A phenylalanine on a helix of the target, a DNA-directed RNA polymerase subunit from rosids, marked one end of a site that stretched across neighbouring strands and loops. The starting design was a 78-residue minibinder with three helices. All structures and outcomes described here are model predictions, and none was measured in an experiment.

Target sequence: MFLKAQFTWNVAIPAETLSVEEQALQKAIFIRLLHDFATKKATKDHGYFRAVTTLDKIGKGKVMRNTGELLFPVDFNAITFKVFKGEIIEGIVNKVLKLEVVLKCGPFENVFLSSQKMQDYKYIAGENLFFLSNKSSKIEKDEVVRCVVLGTKWAEADREFSMLVSMDGDRLGLVA

Starting binder sequence: DDDDDDDILKALKANRAIYVEVIKEMIRYLRYYGEYNGDPKKYRELKLDIIDLIKELINSPFFEIIKFVIDVIVDDDD

Co-folded model of the target and the binder:
Amino acid sequence: MFLKAQFTWNVAIPAETLSVEEQALQKAIFIRLLHDFATKKATKDHGYFRAVTTLDKIGKGKVMRNTGELLFPVDFNAITFKVFKGEIIEGIVNKVLKLEVVLKCGPFENVFLSSQKMQDYKYIAGENLFFLSNKSSKIEKDEVVRCVVLGTKWAEADREFSMLVSMDGDRLGLVA
Amino acid sequence: DDDDDDDILKALKANRAIYVEVIKEMIRYLRYYGEYNGDPKKYRELKLDIIDLIKELINSPFFEIIKFVIDVIVDDDD
Repeated sequence: MFLKAQFTWNVAIPAETLSVEEQALQKAIFIRLLHDFATKKATKDHGYFRAVTTLDKIGKGKVMRNTGELLFPVDFNAITFKVFKGEIIEGIVNKVLKLEVVLKCGPFENVFLSSQKMQDYKYIAGENLFFLSNKSSKIEKDEVVRCVVLGTKWAEADREFSMLVSMDGDRLGLVA
Repeated sequence: DDDDDDDILKALKANRAIYVEVIKEMIRYLRYYGEYNGDPKKYRELKLDIIDLIKELINSPFFEIIKFVIDVIVDDDD
């Protein structure tokens, strides 16, 4: 689900940037904040960072003792995206494997649908890889599948989530 | 000096494109979330919350500042 969150981040600005006009300094802090926001990607508590919405405050800059850069505390609001157990999502099939399907759901690229959670579907190997149902429905690359979230896992080293999902249940599965 | 302006413009255009893509994601999410994740009352409340988030993003100072700076740079080239 999409979430609104408030942040206070320290934004580092090169000292030579202070020789410019105040409006240019504010733009530099702003652009650096957007870069830092994109680079951080995600956190365990907020999920994936999607967009900065409002800038509440730029605090007083402080000199970093070991680099000479200026560190500005910036208060801002942003939209994040995080999923929770029991939530219904729609994923796009990215990869079909013998024992599972890998989906994408917005910024989540590690969405795993086990074949054990695909009632009445069987893996078909060939030139194209897909799962085939008893009713001749196909789950293949680029199809949309409605799933329930069984759980998520945070990988600190990669700053990303993985998600386990199921299509077993009412109103779940292939979306036309 | 022209190189600096080109780099700033590229950064602003890239950030504008991200905002547009996030709005598209939220619209797709709005389309399916309410039908499948809640009872009718919870769906209506969550739909209004998501619409308010989309409005906040569109009316964001970051979105308007990026648009304004791009428009000024383009007009000065004329």

That phenylalanine, target F30, lay against F62 and I65 of the binder's third helix. The binder's first helix ran from target I31 and L34, past R50 and F2, to I88 and R146, while its second helix met target F2, K4 and T53.

## Mutant 1: V22T

Binder V22, in the first helix, rested against target R50. Its replacement by threonine left the ranking essentially unchanged, and the starting design remained the best so far. T22 kept the R50 contact, probably because threonine has nearly the same branched shape as valine.

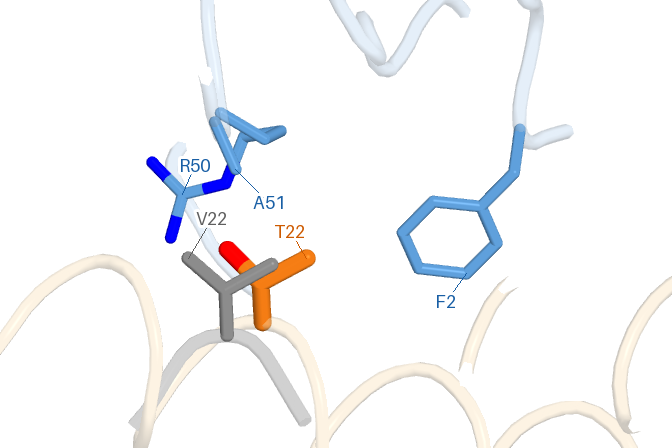
V22T near target F2, R50 and A51, with the old side chain in gray, the new one in orange and target residues in blue. Dashes in these pictures mark polar contacts in a single prediction; the text follows the consensus of the predictions, so the two can differ.

## Mutant 2: A11L

Binder A11, early in the first helix, had no consistent contact with the target. The leucine mutant ranked about level with the start and was not kept. The longer side chain reached target H35, but this added contact apparently counted for little by itself.

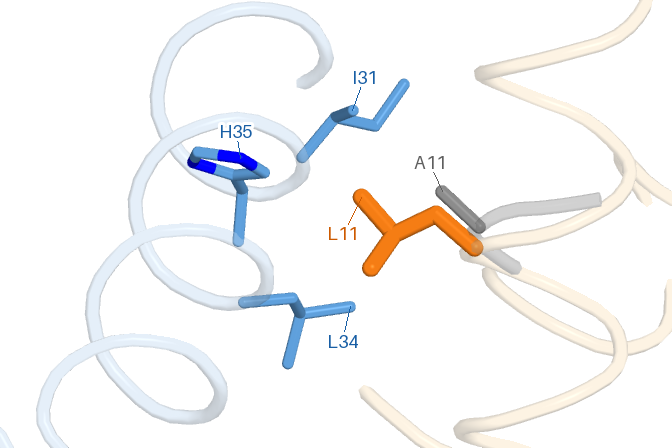
A11L beside target I31, L34 and H35, with the old binder laid onto the new pose.

## Mutant 3: L30I

Binder L30 belonged to the first helix but did not engage the target. Isoleucine ranked neither higher nor lower and was set aside. It also stayed clear of the target, so exchanging these similar hydrophobic residues presumably mattered little to the interface.

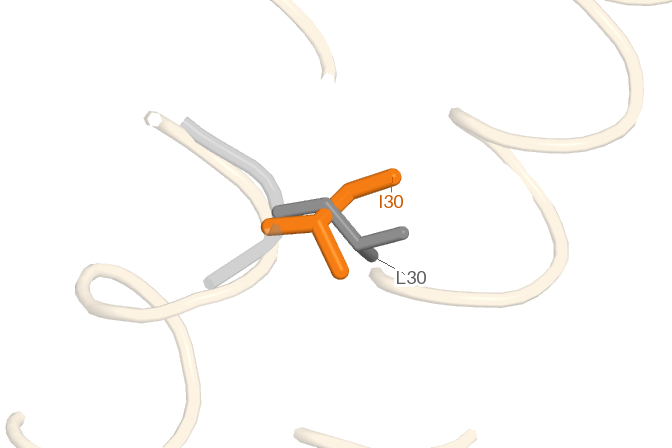
L30I, with no target residue close enough to be drawn.

## Mutant 4: V22Q

Binder V22, the neighbour of target R50, was next replaced with glutamine. This mutant ranked lower than the start, and the binder could not be placed on the target with confidence. Since threonine had been tolerated, polarity alone was an unlikely cause. The space beside R50 may suit a short side chain better than a long, flexible one.

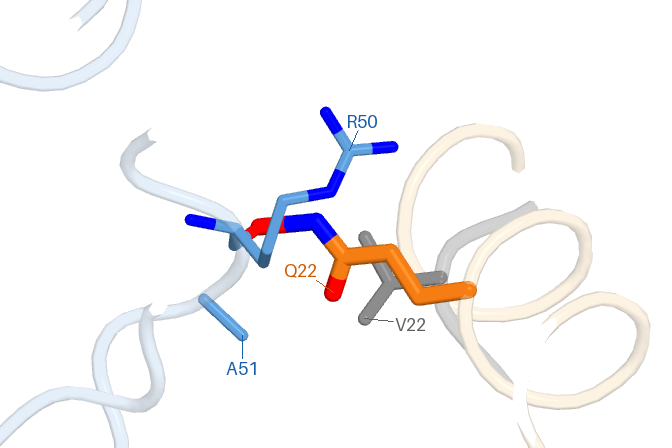
V22Q near target R50 and A51.

## Mutant 5: E56G

In the second helix, binder E56 formed a salt bridge with target K4 and also lay against T53. Removing its side chain made no appreciable difference to the ranking, and the start was retained. G56 only grazed T53, which suggested that the salt bridge was dispensable in this design.

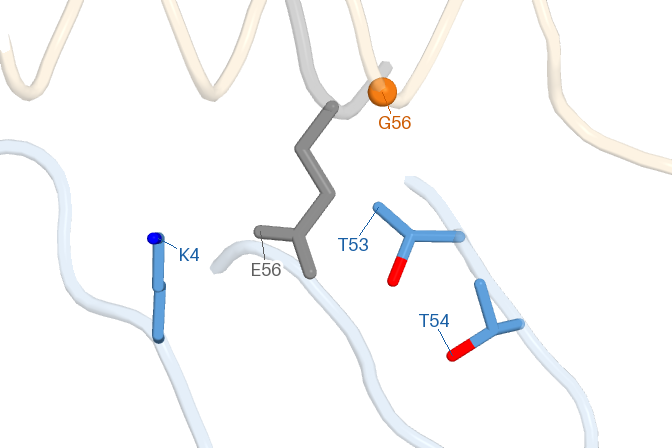
E56G near target K4, T53 and T54.

## Mutant 6: Y33N, L46A and L57Q

Binder Y33 in the first helix and L46 in the second made no regular target contact, while L57, also in the second, brushed target A51, V52, T53 and I79. The triple mutant ranked lower than the start, and its position on the target was uncertain. Each replacement removed hydrophobic surface, which may have loosened the binder's own fold or its fit to the strands, but their effects could not be separated.

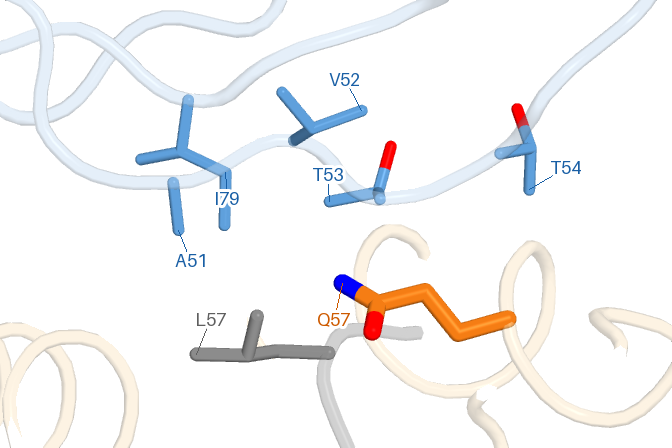
L57Q near target A51, V52, T53 and I79, with the mutant laid onto the earlier design's pose.

## Mutant 7: E25K, M26Y and L46E

Binder E25 formed a salt bridge with target R50, M26 nestled against target F2 and I79, and L46 lay outside the interface. Together the replacements ranked far lower than the start and yielded no reliable binding pose. Lysine could have been repelled by R50, tyrosine could have crowded the hydrophobic patch, and glutamate could have disturbed the binder's fold. None was tested alone.

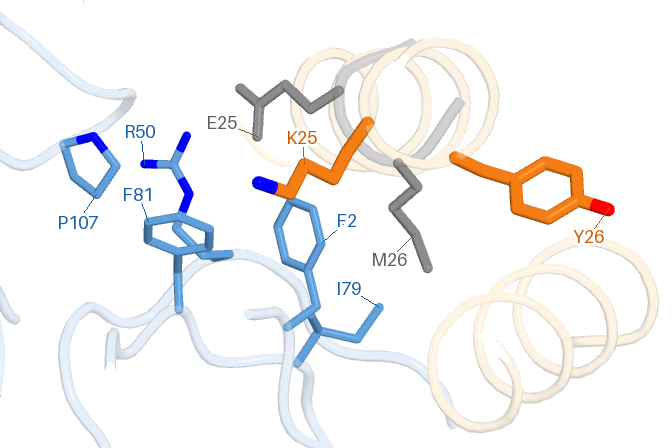
E25K and M26Y near target F2, R50, I79 and F81.

## Mutant 8: I8L

Near the beginning of the first helix, binder I8 leaned on target I31. Leucine gave much the same ranking and was not adopted. It preserved the contact, suggesting that this end of the interface accepted either shape of aliphatic side chain.

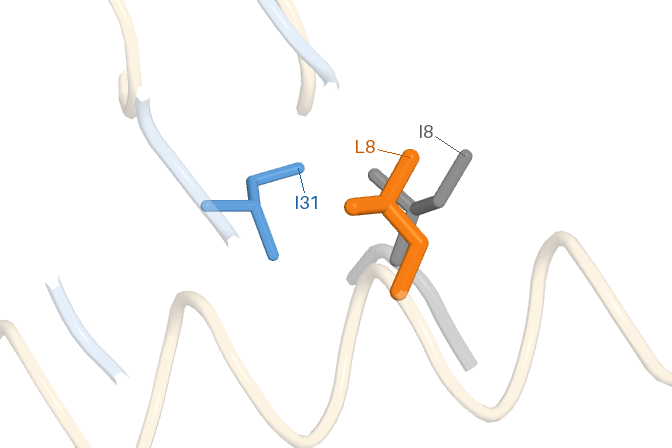
I8L beside target I31.

## Mutant 9: A11L, F62M and I65Q

Binder A11 lacked a target partner. In the third helix, F62 sat among target F30, L34, V52, T54 and L55, and I65 touched F30. This combination ranked higher than the start and became the best design so far.

L11 now met target L34 and H35, M62 contacted F30, V52, T53 and T54, and Q65 stayed against F30. Elsewhere, binder I66 reached F30, Y36 reached L172 and E56 gained a hydrogen bond to T53, while Y29 lost target F81. Flexible methionine may have let the third helix settle better than a rigid ring did. A11L alone had been neutral, so the gain probably required at least one of the other replacements.

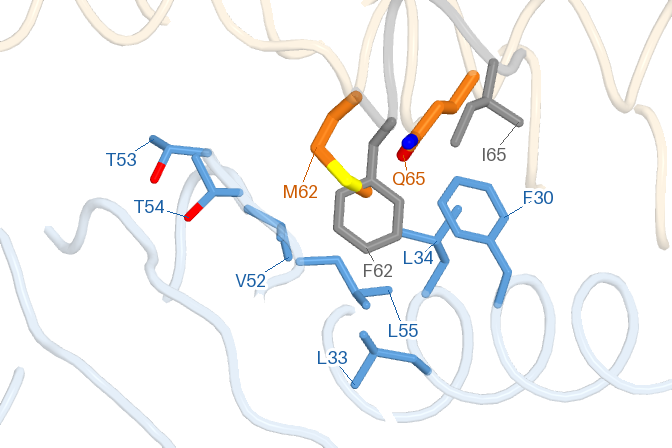
F62M and I65Q among target F30, L34, V52, T53, T54 and L55.

## Mutant 10: Y19M, Y32R and P61L

Binder Y19 lay against target A51 and hydrogen-bonded to the backbone of V52. Y32 contacted target E90 and R146, and P61, at the start of the third helix, skimmed T53 and T54. The mutant ranked far lower than mutant 9, with no dependable placement on the target. Methionine could not make the tyrosine's hydrogen bond, arginine brought positive charge near R146, and leucine removed a proline that may have shaped the helix start. Any of these could have contributed.

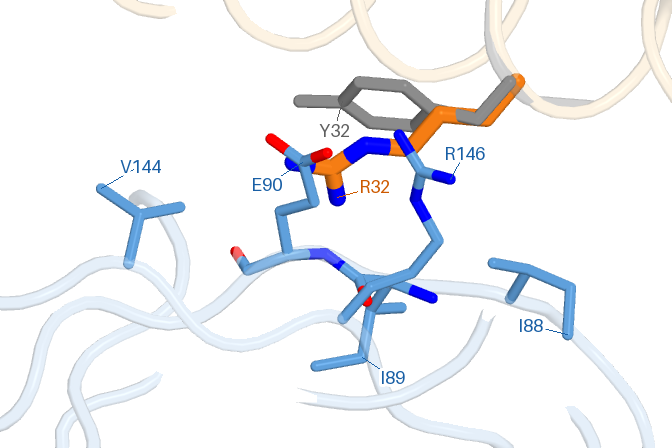
Y32R near target I88, E90 and R146, with the mutant laid onto the earlier design's pose.

## Mutant 11: I18M, E56N and L57T

Binder I18, in the first helix, touched target A51, and L57 touched I79. E56 had a salt bridge to K4 and a hydrogen bond to T53. The three replacements ranked on a par with mutant 9, which remained the best design so far.

The binder moved, leaving only faint contacts from M18 to target R50, N56 to T53 and T54, and T57 to V52. Binder D49 took up a salt bridge with K4, which may have offset the losses.

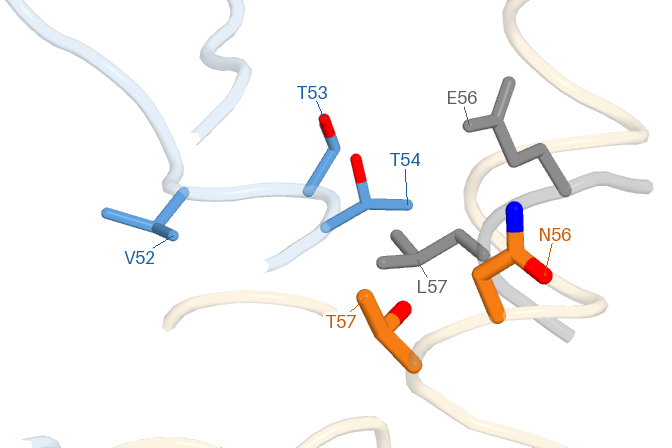
E56N and L57T near target V52, T53 and T54, with the old binder laid onto the new pose.

## Mutant 12: E35L, L53I and L57I

Late in the first helix, binder E35 formed a salt bridge with target R146. In the second, L53 contacted target F2 and K4, and L57 contacted I79. The result ranked lower than mutant 9 and was dropped.

L35 merely brushed target R171, I53 met K4 and I79, and I57 grazed T53. Binder E56 also lost its hydrogen bond to T53. Removing a charge partner for R146 or putting two β-branched residues in the second helix could each have been responsible.

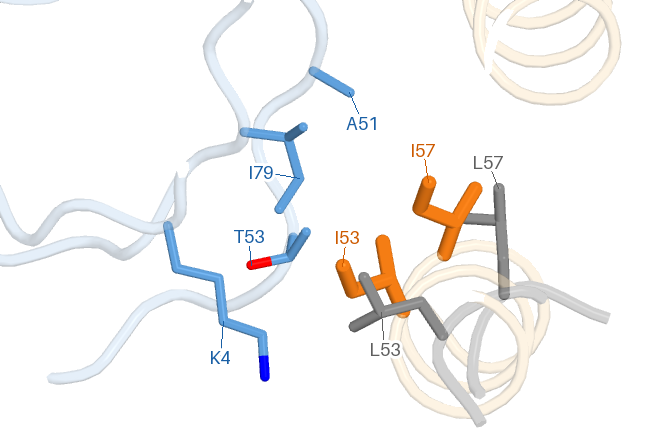
L53I and L57I near target K4, A51, T53 and I79, with the old binder laid onto the new pose.

## Mutant 13: Y32T

Binder Y32, in the first helix, rested against target E90 and R146. With threonine there, the design ranked higher than mutant 9 and took over as the best design so far. T32 contacted target I88 and E90 and hydrogen-bonded to E90, while binder Y29 regained F81. A short side chain bearing a hydroxyl probably fitted closer to this strand than the large ring had.

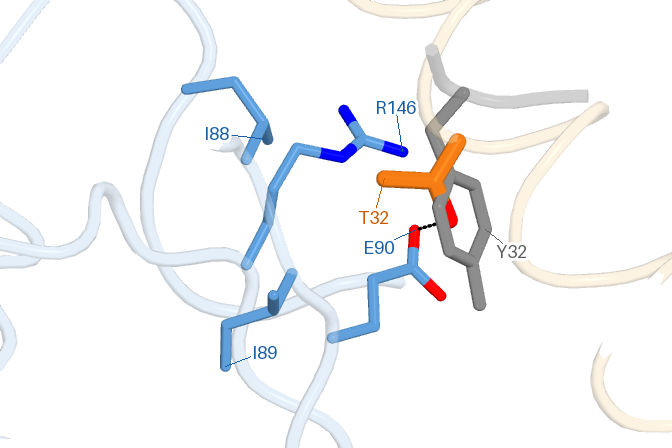
Y32T beside target I88, I89, E90 and R146.

## Mutant 14: V69L

In the third helix, binder V69 faced target K27, F30 and I31. The leucine mutant ranked far higher than mutant 13 and was carried forward as the best design so far.

L69 kept K27 and F30 but no longer touched I31, and binder M62 gained target L55. Leucine reaches farther than valine and favors helices more, so it may have seated the third helix better around F30. The small change in contacts did not by itself explain so large a gain.

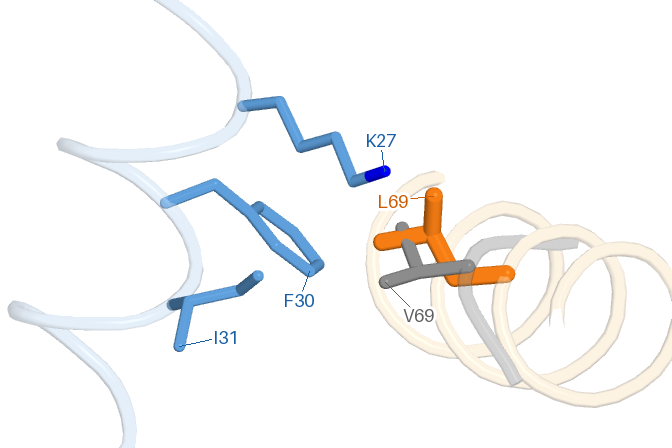
V69L beside target K27, F30 and I31.

## Mutant 15: V22T, E56I and V72E

Binder V22 lay against target R50, E56 paired with K4, and V72 in the third helix had no lasting target contact. This mutant ranked far lower than mutant 14 and was discarded.

T22 still touched target R50, I56 met T53, and E72 stayed off the target. The binder changed position, and its R31 lost a salt bridge with target E90. V22T had been harmless in the starting design, which made the other two replacements likelier causes.

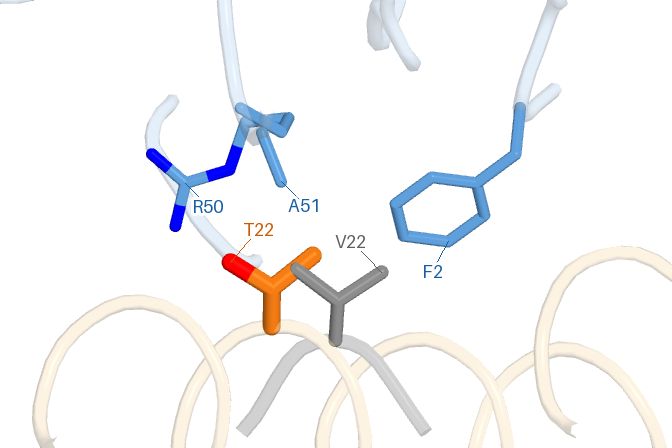
V22T near target F2, R50 and A51.

## Mutant 16: Y19N

Binder Y19, midway along the first helix, contacted target A51 and hydrogen-bonded to the V52 backbone. Asparagine ranked far lower, leaving mutant 14 in place. N19 hardly reached A51, the hydrogen bond disappeared, and the salt bridge from binder R31 to target E90 was also lost. The position apparently needed tyrosine's length and ring to span the gap to the strand, consistent with the result of mutant 10, which contained Y19M.

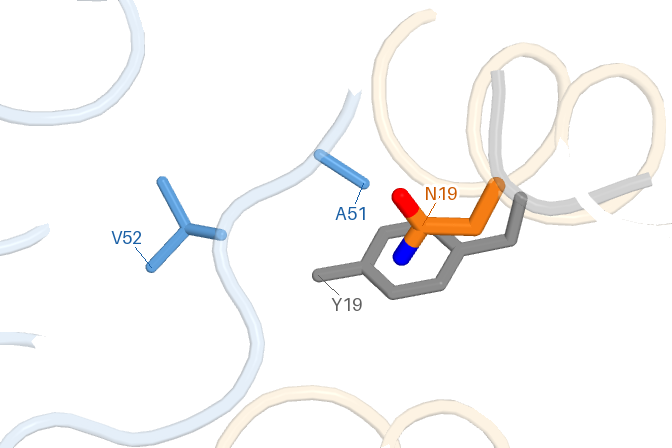
Y19N near target A51 and V52.

## Mutant 17: E56I

Binder E56, the salt-bridge partner of target K4, was replaced with isoleucine alone. The mutant ranked far lower than mutant 14 and was not kept. I56 pressed against target T53 and the binder moved, losing the contacts of its R31 and T32 with target E90.

This replacement could have accounted for the fall of mutant 15. Glycine and asparagine had been tolerated here, although in earlier designs, so the lost salt bridge was probably not the whole cause. A bulky, branched hydrophobic group against T53 may have pushed the binder out of position.

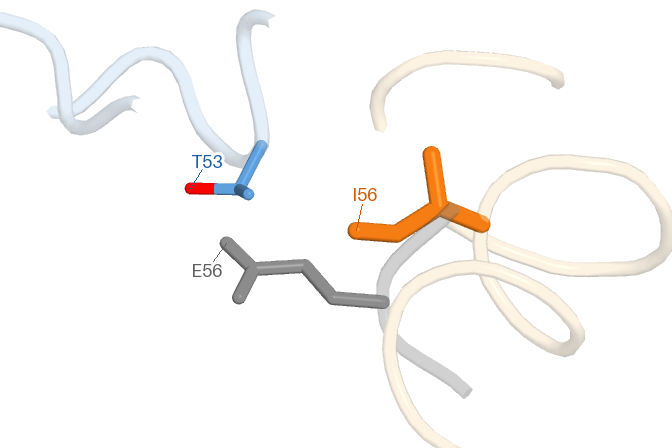
E56I beside target T53, with the old binder laid onto the new pose.

## The final design and what the target favored

Mutant 14 was the best design overall. It carried A11L, Y32T, F62M, I65Q and V69L, ranked far higher than the start, and had a confidently predicted interface.

Final binder sequence: DDDDDDDILKLLKANRAIYVEVIKEMIRYLRTYGEYNGDPKKYRELKLDIIDLIKELINSPMFEQIKFLIDVIVDDDD

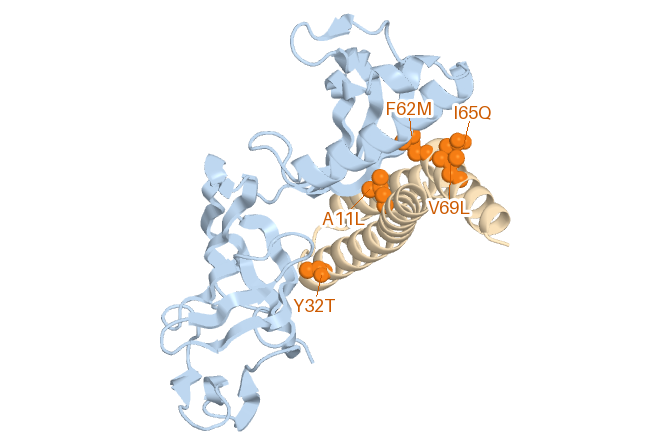
The final complex, with the target in pale blue, the binder in pale orange and side chains that differ from the start as orange spheres.

The predictions favored mostly hydrophobic cover for the target helix around F30. Leucine at binder position 69 gave the largest gain from a single replacement, with I66 nearby, while L11, M62 and Q65 were supported only as a group. Along the target strands, they favored tyrosine at binder position 19 to reach the V52 backbone, a short side chain at 22 beside R50, and threonine at 32 to hydrogen-bond with E90.

The best design also kept binder M26 and Y29 against target F2, Y36 against I88, and salt bridges from E25 to R50, R31 to E90 and E35 to R146, although none of these residues was tested singly. The clearest replacements to avoid were asparagine at binder position 19, glutamine at 22 and isoleucine at 56, where glutamate or a small residue was better tolerated.